# Residue-level effects of substitutions in a helical minibinder modelled against a GrpB family protein

## Target, site and starting binder

The target was a GrpB family protein from Bacillota; the sequence used may represent a single domain of it. The binder was a 74-residue helical minibinder. Structures and binding outcomes alike were computed, not measured, so any of them may be mistaken, and whether any design truly binds is unknown.

Target sequence: MKDVFLEFILISRHINEKFNVIPVLYGSLGLQVLTNIDLNPQDIDILVPQKYICEEWKSFKASIEELGYEFRDLDEHDFKKEGRKIAFSFEEDLEEFVNIDYNNLKIHQYNGVLYKLLNLEEYLKVYSKSLEDGYRREKNNSKDKEKIELIKDLLHTSNNY

Starting binder sequence: SSKNMTREELLAEIERAEKEIEELEEQVERLKEEFKSGDGEEKDEIETRIMILQYQIRRAEFAIIKLEEEIAAQ

Predicted starting complex, target first:
Amino acid sequence: MKDVFLEFILISRHINEKFNVIPVLYGSLGLQVLTNIDLNPQDIDILVPQKYICEEWKSFKASIEELGYEFRDLDEHDFKKEGRKIAFSFEEDLEEFVNIDYNNLKIHQYNGVLYKLLNLEEYLKVYSKSLEDGYRREKNNSKDKEKIELIKDLLHTSNNY
Amino acid sequence: SSKNMTREELLAEIERAEKEIEELEEQVERLKEEFKSGDGEEKDEIETRIMILQYQIRRAEFAIIKLEEEIAAQ
């Protein structure tokens, strides 16, 4: 658990230093960091500005490979090292897909390393949209339902619902 | 992009976006064939062009989702 977060921190430090970018930690690892609830995250999901996945791809890919990750192939857009999968996507999708202003995400730090997180309401929007699209695309959505209920329970406890 | 579009106009826009995706996917496949025969620097350039096209496909897919949502709201 902490090992996965610390692995993300090494990646985020590299991105901070090489590109002067504060990445978004996303997916179940990000939710675990936000809530302090063990979600057993296996992958590291990261959002970065789209230009690093597009026109600046060569330099971005090389930077991640310097950390020892291997880019798997052109269709999956992810890297792998010793069984760990690192997936990069576009931070602009937050605005486009769920109307979240990625420039206003809360910035967090660990040992001087900067990263952004969604808050609970933002995570609810993301998982709710994912569940809706999963129904239309016939994807497995049982994990999304569990996370939505967890988030709703947390929001009820804080009286933010 | 027009909030006053009819169902028929929305369906036509979806069809246009689907055709755009097919054309972009064909370009990606041609570039993947070039990738197989390229050398290191050529492969890096081809890979970047593929990544850009795949981003354009993703944008077209999002546009279809939004159009489908607009139809469902009617």
């Amino acid at each position: 658990m902490k090992d996965v977060f610390l692995e993300f921190i090494l990646i985020s430090r590299h991105i901070n230093e090489k590109f002067n970018v504060i990445p978004v930690l996303y997916g179940s690892l990000g939710l675990q960091v936000l809530t302090n609830i063990d979600l057993n995250p296996q992958d590291i999901d990261i959002l970065v500005p789209q230009k690093y996945i597009c026109e600046e791809w060569k330099s971005f890919k090389a930077s991640i490979e310097e950390l020892g990750y291997e880019f798997r192939d052109l269709d999956e857009h992810d890297f792998k090292k010793e069984g760990r999968k690192i997936a990069f996507s576009f931070e602009e999708d937050l605005e486009e897909f769920v109307n979240i202003d990625y420039n206003n995400l809360k910035i967090h730090q660990y040992n001087g390393v900067l990263y952004k997180l969604l808050n609970l309401e933002e995570y609810l929007k993301v998982y709710s949209k994912s569940l809706e699209d999963g129904y239309r695309r016939e994807k497995n959505n049982s994990k999304d339902k569990e996370k939505i209920e967890l988030i709703k329970d947390l929001l009820h406890t804080s009286n933010n619902y | 992009s027009s909030k006053n579009m009819t169902r028929e106009e929305l369906l036509a826009e979806i069809e246009r976006a689907e055709k755009e995706i097919e054309e972009l996917e064909e370009q990606v496949e041609r570039l993947k064939e070039e990738f197989k025969s390229g050398d290191g620097e050529e492969k890096d350039e081809i890979e970047t062009r593929i990544m850009i096209l795949q981003y354009q496909i993703r944008r077209a897919e999002f546009a279809i989702i939004k159009l489908e949502e607009e139809i469902a709201a009617q």

The target site combined greasy and charged surfaces. Target residues I53, C54, W57, F71, L74 and H77 formed a largely nonpolar region bordered by the lysines K58 and K61 and, on a loop, by D75. Further along lay an acidic stretch (E92, D93, E96) with the aromatic residues F90 and F97 beside it, then a basic stretch that included K129, R136 and R137.

Helix 2 of the binder supplied most of the starting interface. Binder M51 sat against I53, W57 and H77, and binder Y55 against Q50, C54 and F90. Binder E47 paired with K61 and hydrogen-bonded to W57. Toward the far end, binder R58 and K66 faced D93 and E96, F62 rested on F97, and E68 and E69 met the basic stretch. From helix 1, binder K32 reached D75.

## R58->N + K66->R + E68->D + E69->R

Scored together: R58->N + K66->R + E68->D + E69->R. Verdict: a large predicted loss, so the starting design remained the current lead. In that lead, R58 paired with target D93 and lay against F90, K66 paired with E96, E68 with R137, and E69 with K129 and R136. The model gave no trustworthy placement for the variant, so its new contacts could not be read. One plausible contributor was E69->R, which set a positive charge opposite a basic part of the target, but the four substitutions were not separated.

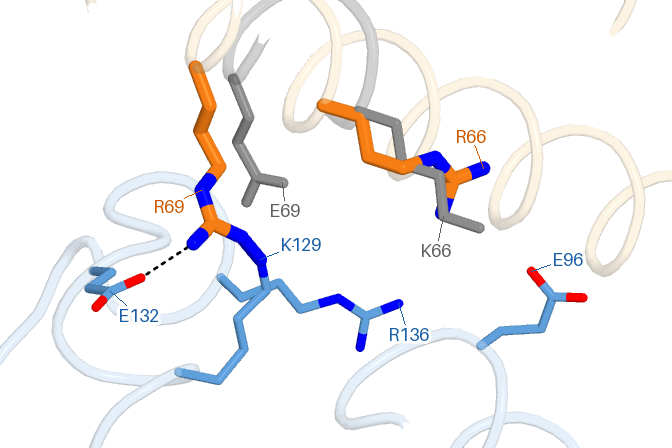
Close-up of E69->R and K66->R, with the old side chains in gray, the new ones in orange and target residues E96, K129, E132 and R136 in blue. Dashes in these pictures mark polar contacts in a single prediction; only those that persist from model to model count as bonds in the text.

## M51->E + R59->I + F62->A + I65->L

When introduced into this binder, M51->E + R59->I + F62->A + I65->L was predicted to impair binding to the target severely. The starting design stayed in the lead. M51 had filled a mostly nonpolar spot between target I53, W57 and H77, and F62 had covered D93, E96 and F97; R59 and I65 made only marginal contacts. No dependable pose was obtained for the variant. A negative charge at position 51 and the loss of the ring at position 62 both seemed poorly suited to those surroundings, though the blame could not be divided.

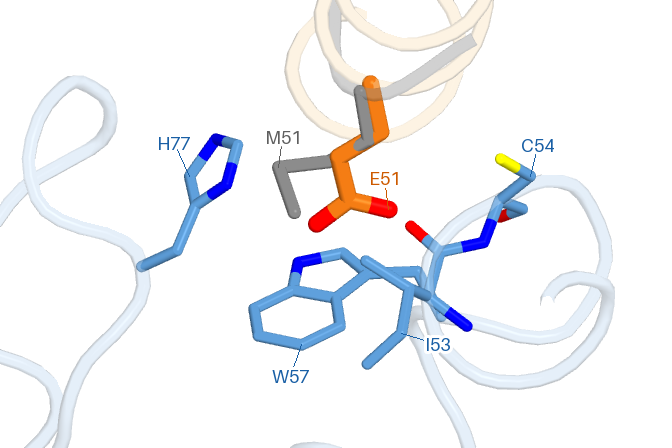
Close-up of M51->E, laid onto the earlier design's pose, with target residues I53, C54, W57 and H77.

## K66->L

With the current lead as the baseline, K66->L was predicted to lower affinity for the target, and it was not carried forward. K66, on helix 2, had formed a salt bridge with target E96. L66 kept no lasting contact with the target, and neighboring binder F62 also lost its packing against E96. The likely reason is that leucine can neither pair with nor hydrogen-bond to an acidic residue.

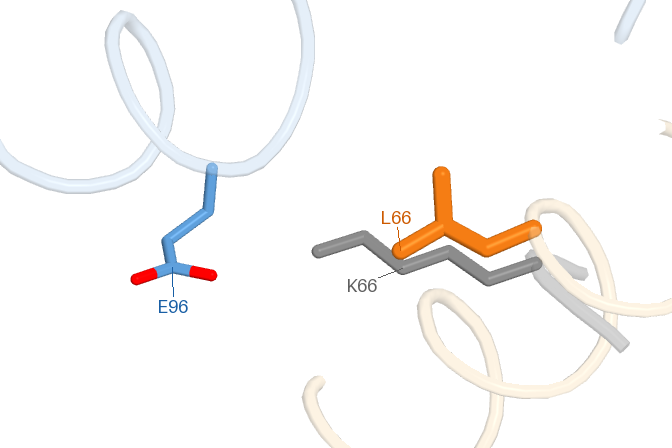
Close-up of K66->L, with target residue E96.

## K66->N

Effect of K66->N on target engagement: predicted to be comparable to the current lead, which was retained. The salt bridge from K66 to target E96 was gone, but N66 hydrogen-bonded to the backbone of E96 and to the side chain of K129. Binder K32 and F35 gained packing on L74, and I65 gained packing on K129, while M51 lost its contact with H77. Asparagine's polarity probably made up for the missing charge, which leucine at the same position could not do.

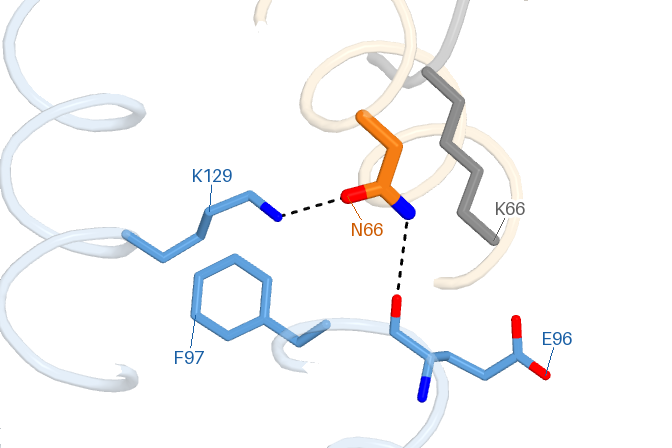
Close-up of K66->N, with target residues E96, F97 and K129.

## E68->I

The predicted binding call for E68->I against the target was a loss, and the starting design remained the current lead. E68 had paired with target R137. I68 had no charge to offer and only grazed Y135. Nearby, binder K66 exchanged its salt bridge with E96 for a hydrogen bond to that residue's backbone. The loss was consistent with a nonpolar side chain being a poor partner for the arginine.

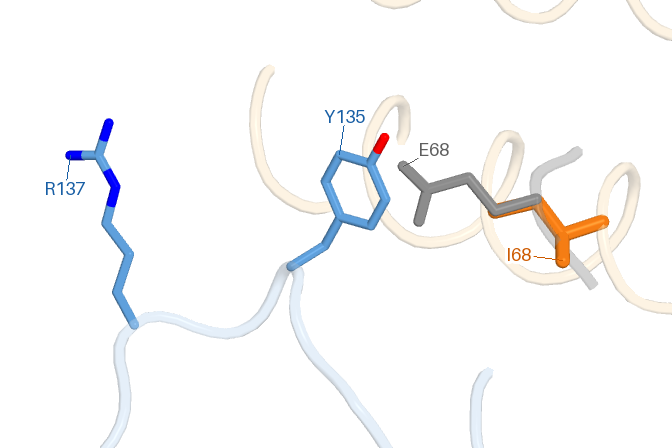
Close-up of E68->I, with target residues Y135 and R137.

## R58->A

Scored as a single substitution: R58->A. Verdict: a large predicted loss, with no change of lead. R58 had both lain against target F90 and formed a salt bridge with D93. The variant had no reliable pose, so its lost contacts could not be listed. Still, alanine is too small and too inert to replace either interaction, which probably explains much of the drop.

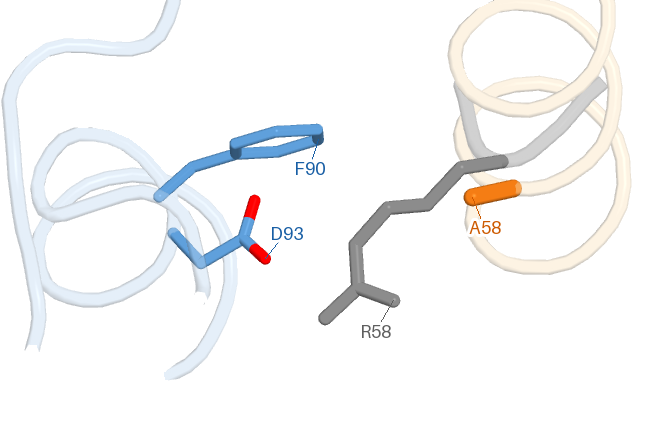
Close-up of R58->A, with target residues F90 and D93.

## M51->H

When introduced into this binder, M51->H was predicted to improve binding to the target, and it became the current lead. H51 kept the packing of M51 on target I53, W57 and H77 and added a hydrogen bond to the backbone of I53. Around it, binder F35 gained packing on L74, D44 switched its salt bridge from K58 to K61, and E47 gave up packing on W57 and K61. Histidine probably suited this spot because it is both aromatic and polar.

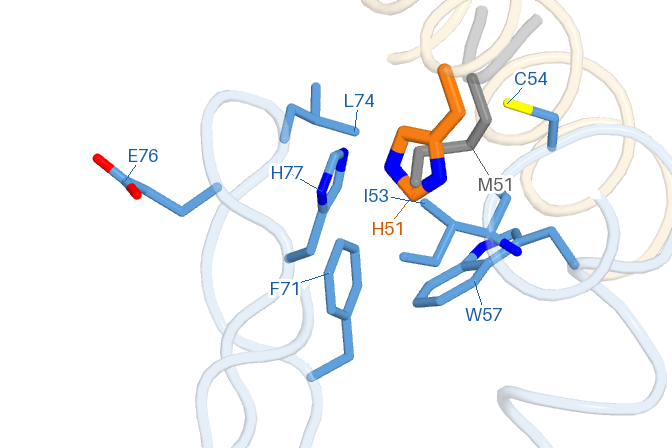
Close-up of M51->H, with target residues I53, C54, W57, F71, L74, E76 and H77.

## Y55->F + F62->L

With the current lead as the baseline, Y55->F + F62->L was predicted to lower affinity for the target, and the M51->H design was kept. The listed contacts did not explain this. F55 still packed on target Q50, C54 and F90, as Y55 had, and L62 still packed on F97, as F62 had. The pair removed a hydroxyl and an aromatic ring, but which mattered was not resolved.

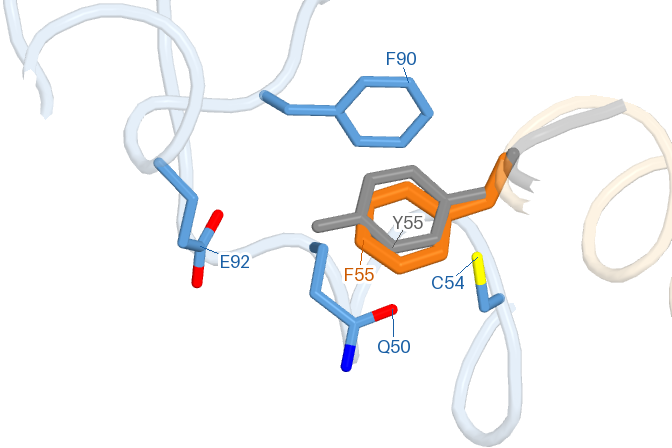
Close-up of Y55->F, with target residues Q50, C54, F90 and E92.

## D44->S + E69->T

Effect of D44->S + E69->T on target engagement: predicted to be comparable to the current lead, which stayed in place. D44 had packed on target K58 and paired with K61; S44 made only slight contact there. E69 had paired with K129 but also sat close to the like-charged E132 and D133; T69 kept no steady contact. Binder R59 lost a salt bridge with E96 as well. Relief of the repulsion around position 69 may have offset some of these losses.

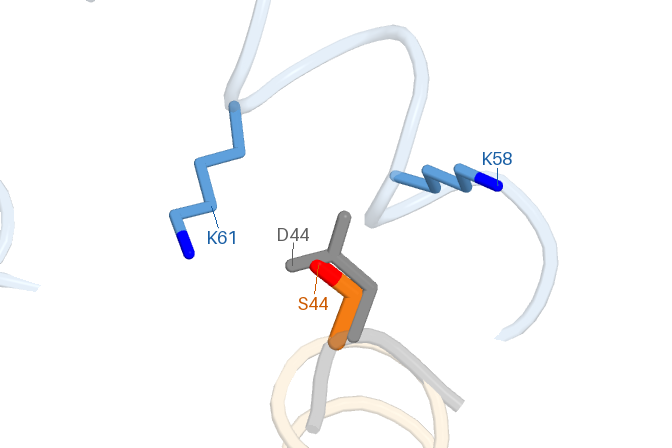
Close-up of D44->S, with target residues K58 and K61.

## D44->E + E47->I + I65->N + A72->F

The predicted binding call for D44->E + E47->I + I65->N + A72->F against the target was a loss, and the lead did not change. E44 preserved the salt bridge with target K61, and N65 gained a hydrogen bond to R136. Position 72 touched nothing before or after. I47 packed on W57 and F71 but lost the hydrogen bond to W57 and the salt bridge to K61 that E47 had made, and binder Q54 lost its hydrogen bond to the backbone of L74. The missing polar contacts at position 47 were a plausible cause, not an isolated one.

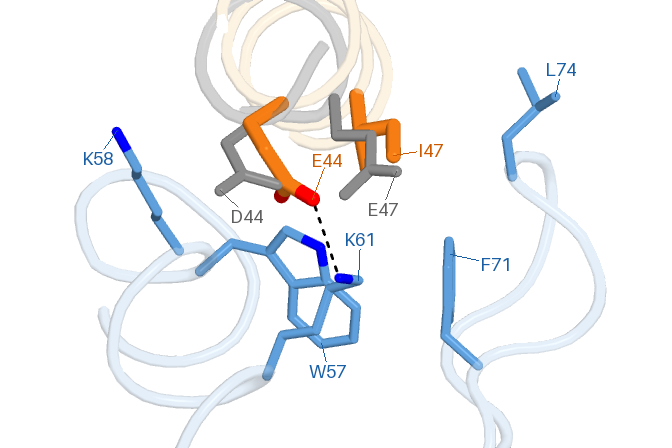
Close-up of E47->I and D44->E, with target residues W57, K58, K61, F71 and L74.

## R59->F

Scored as a single substitution: R59->F. Verdict: a predicted loss, leaving the M51->H design as the current lead. R59 had packed on target E96 and formed a salt bridge with it. F59 scarcely met that residue. Phenylalanine cannot form the charge pair, and here it supplied no packing in return, which probably accounted for the loss.

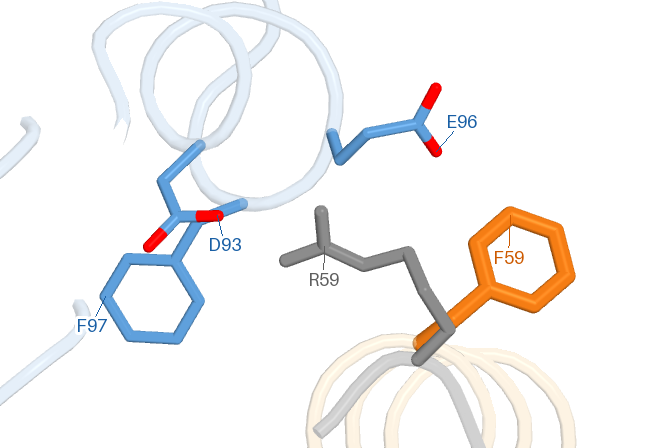
Close-up of R59->F, with target residues D93, E96 and F97.

## T48->D

When introduced into this binder, T48->D was predicted to impair binding to the target severely, and it was set aside. T48 had sat lightly beside target C54, E55, W57 and K58. No trustworthy pose emerged for the variant, so the contacts gave no direct explanation. Repulsion between the new negative charge and E55 is one possibility, although K58 was also near.

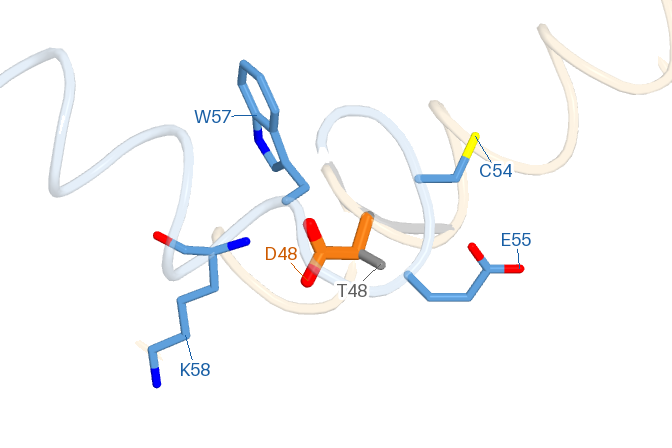
Close-up of T48->D, laid onto the earlier design's pose, with target residues C54, E55, W57 and K58.

## D44->P

With the current lead as the baseline, D44->P was predicted to keep affinity for the target essentially unchanged, and the lead was retained. D44 had packed on target K58 and paired with K61. P44 kept the packing and lost the salt bridge. The charge pair with K61 therefore appeared to contribute little overall, in line with the neutral result when serine stood here alongside E69->T.

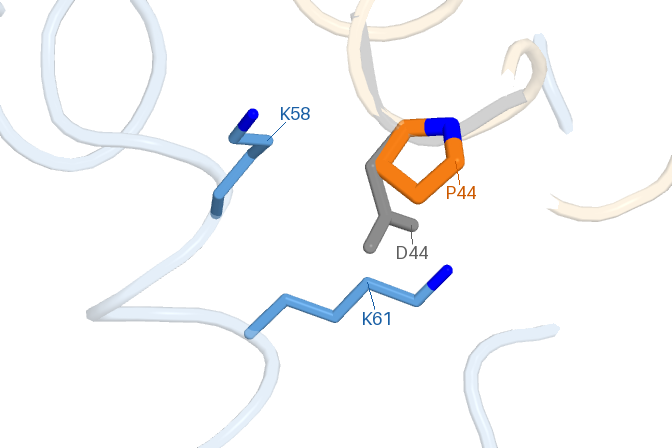
Close-up of D44->P, with target residues K58 and K61.

## F35->L + R58->H

Effect of F35->L + R58->H on target engagement: predicted to be improved relative to the current lead, which this design replaced. L35 touched target L74 less than F35 had. H58 still packed on F90 and D93, with a hydrogen bond to D93 in place of the salt bridge. Binder H51 gained packing on L74 and a hydrogen bond to its backbone, while Q54 shifted its hydrogen bond from that backbone to D75. Histidine's ring and polarity plausibly suited the F90–D93 pair, but the two substitutions were not tested apart.

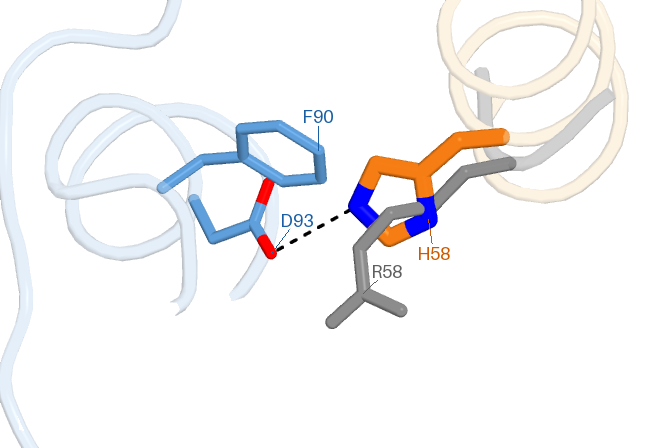
Close-up of R58->H, with target residues F90 and D93.

## G38->A + R59->M + I65->M + K66->H

The predicted binding call for G38->A + R59->M + I65->M + K66->H against the target was a gain, and this design became the current lead. Position 38, in the loop, touched nothing before or after. M59 packed on target E96, where R59 had made only passing contact in the preceding lead. M65 packed on F97 and K129, which I65 had not done firmly. H66 replaced the salt bridge of K66 with hydrogen bonds to the side chain and backbone of E96. The flexible, nonpolar methionines may have helped by adding contact, but no single substitution could be credited.

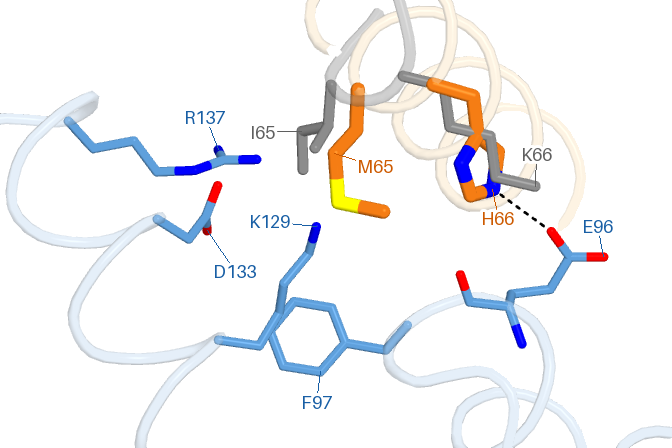
Close-up of I65->M and K66->H, with target residues E96, F97, K129, D133 and R137.

## K32->L + E47->Q

Scored together: K32->L + E47->Q. Verdict: a large predicted loss, so the preceding lead stood. K32 had packed on target L74 and paired with D75; L32 only brushed L74. Q47 kept the hydrogen bond to W57 and added one to K61, but lost the salt bridge there and the packing on F71. Binder I50 and I52 also lost contacts with L74 and E55. Loss of two charge pairs probably contributed, in proportions that remained unknown.

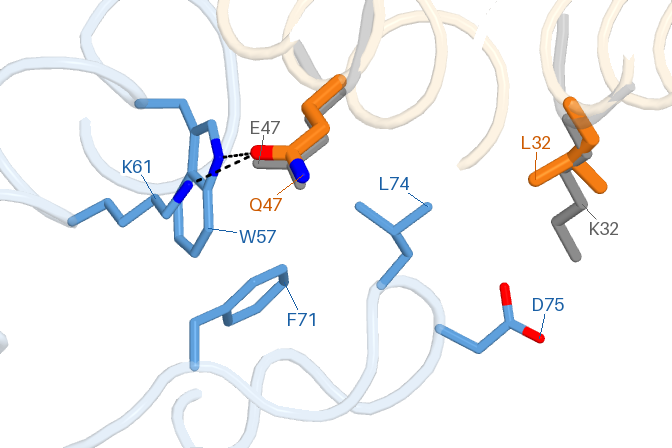
Close-up of E47->Q and K32->L, with target residues W57, K61, F71, L74 and D75.

## Final design

The best design overall was the one that introduced G38->A + R59->M + I65->M + K66->H. It also carried M51->H, F35->L and R58->H, and was predicted to be far better than the starting binder, with a confidently modelled interface.

Final binder sequence: SSKNMTREELLAEIERAEKEIEELEEQVERLKEELKSADGEEKDEIETRIHILQYQIHMAEFAIMHLEEEIAAQ

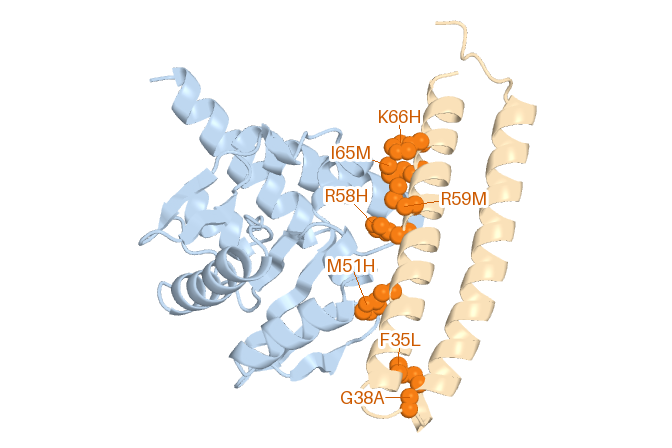
The whole final complex, with the target in pale blue, the binder in pale orange and the side chains that differ from the start shown as orange spheres.

## What this target wants from a binder

The predictions favored a helix whose side chains answered both the nonpolar and the charged features of the site. The clearest single lesson was at binder position 51, where histidine could pack among target I53, W57 and H77 and also hydrogen-bond to backbone. Glutamate there appeared only in a heavily losing group.

At position 58, the predictions favored a side chain that covered F90 and also engaged D93. Alanine alone was strongly disfavored; histidine fitted, though its gain was shared with F35->L. At position 66, facing E96, a polar side chain was favored over leucine. Asparagine was neutral and histidine belonged to a winning group, while arginine appeared only in a losing one.

Opposite the basic residues, an acid at position 68 was favored over isoleucine. Lysine at 32 and glutamate at 47, facing D75 and K61, looked worth keeping, although their replacements were tested only in combinations. The same caution applies to the aromatic residues at 55 and 62. Methionine at 59 and 65 came with a gain, whereas phenylalanine at 59 lost ground by itself.

Position 44 was forgiving: proline was neutral alone, as was serine in a pair. Position 48 was not, at least toward aspartate. Overall, the predictions advised against putting a negative charge at position 48, shrinking position 58 to alanine, or giving up polar contacts with the target's charged residues without a replacement.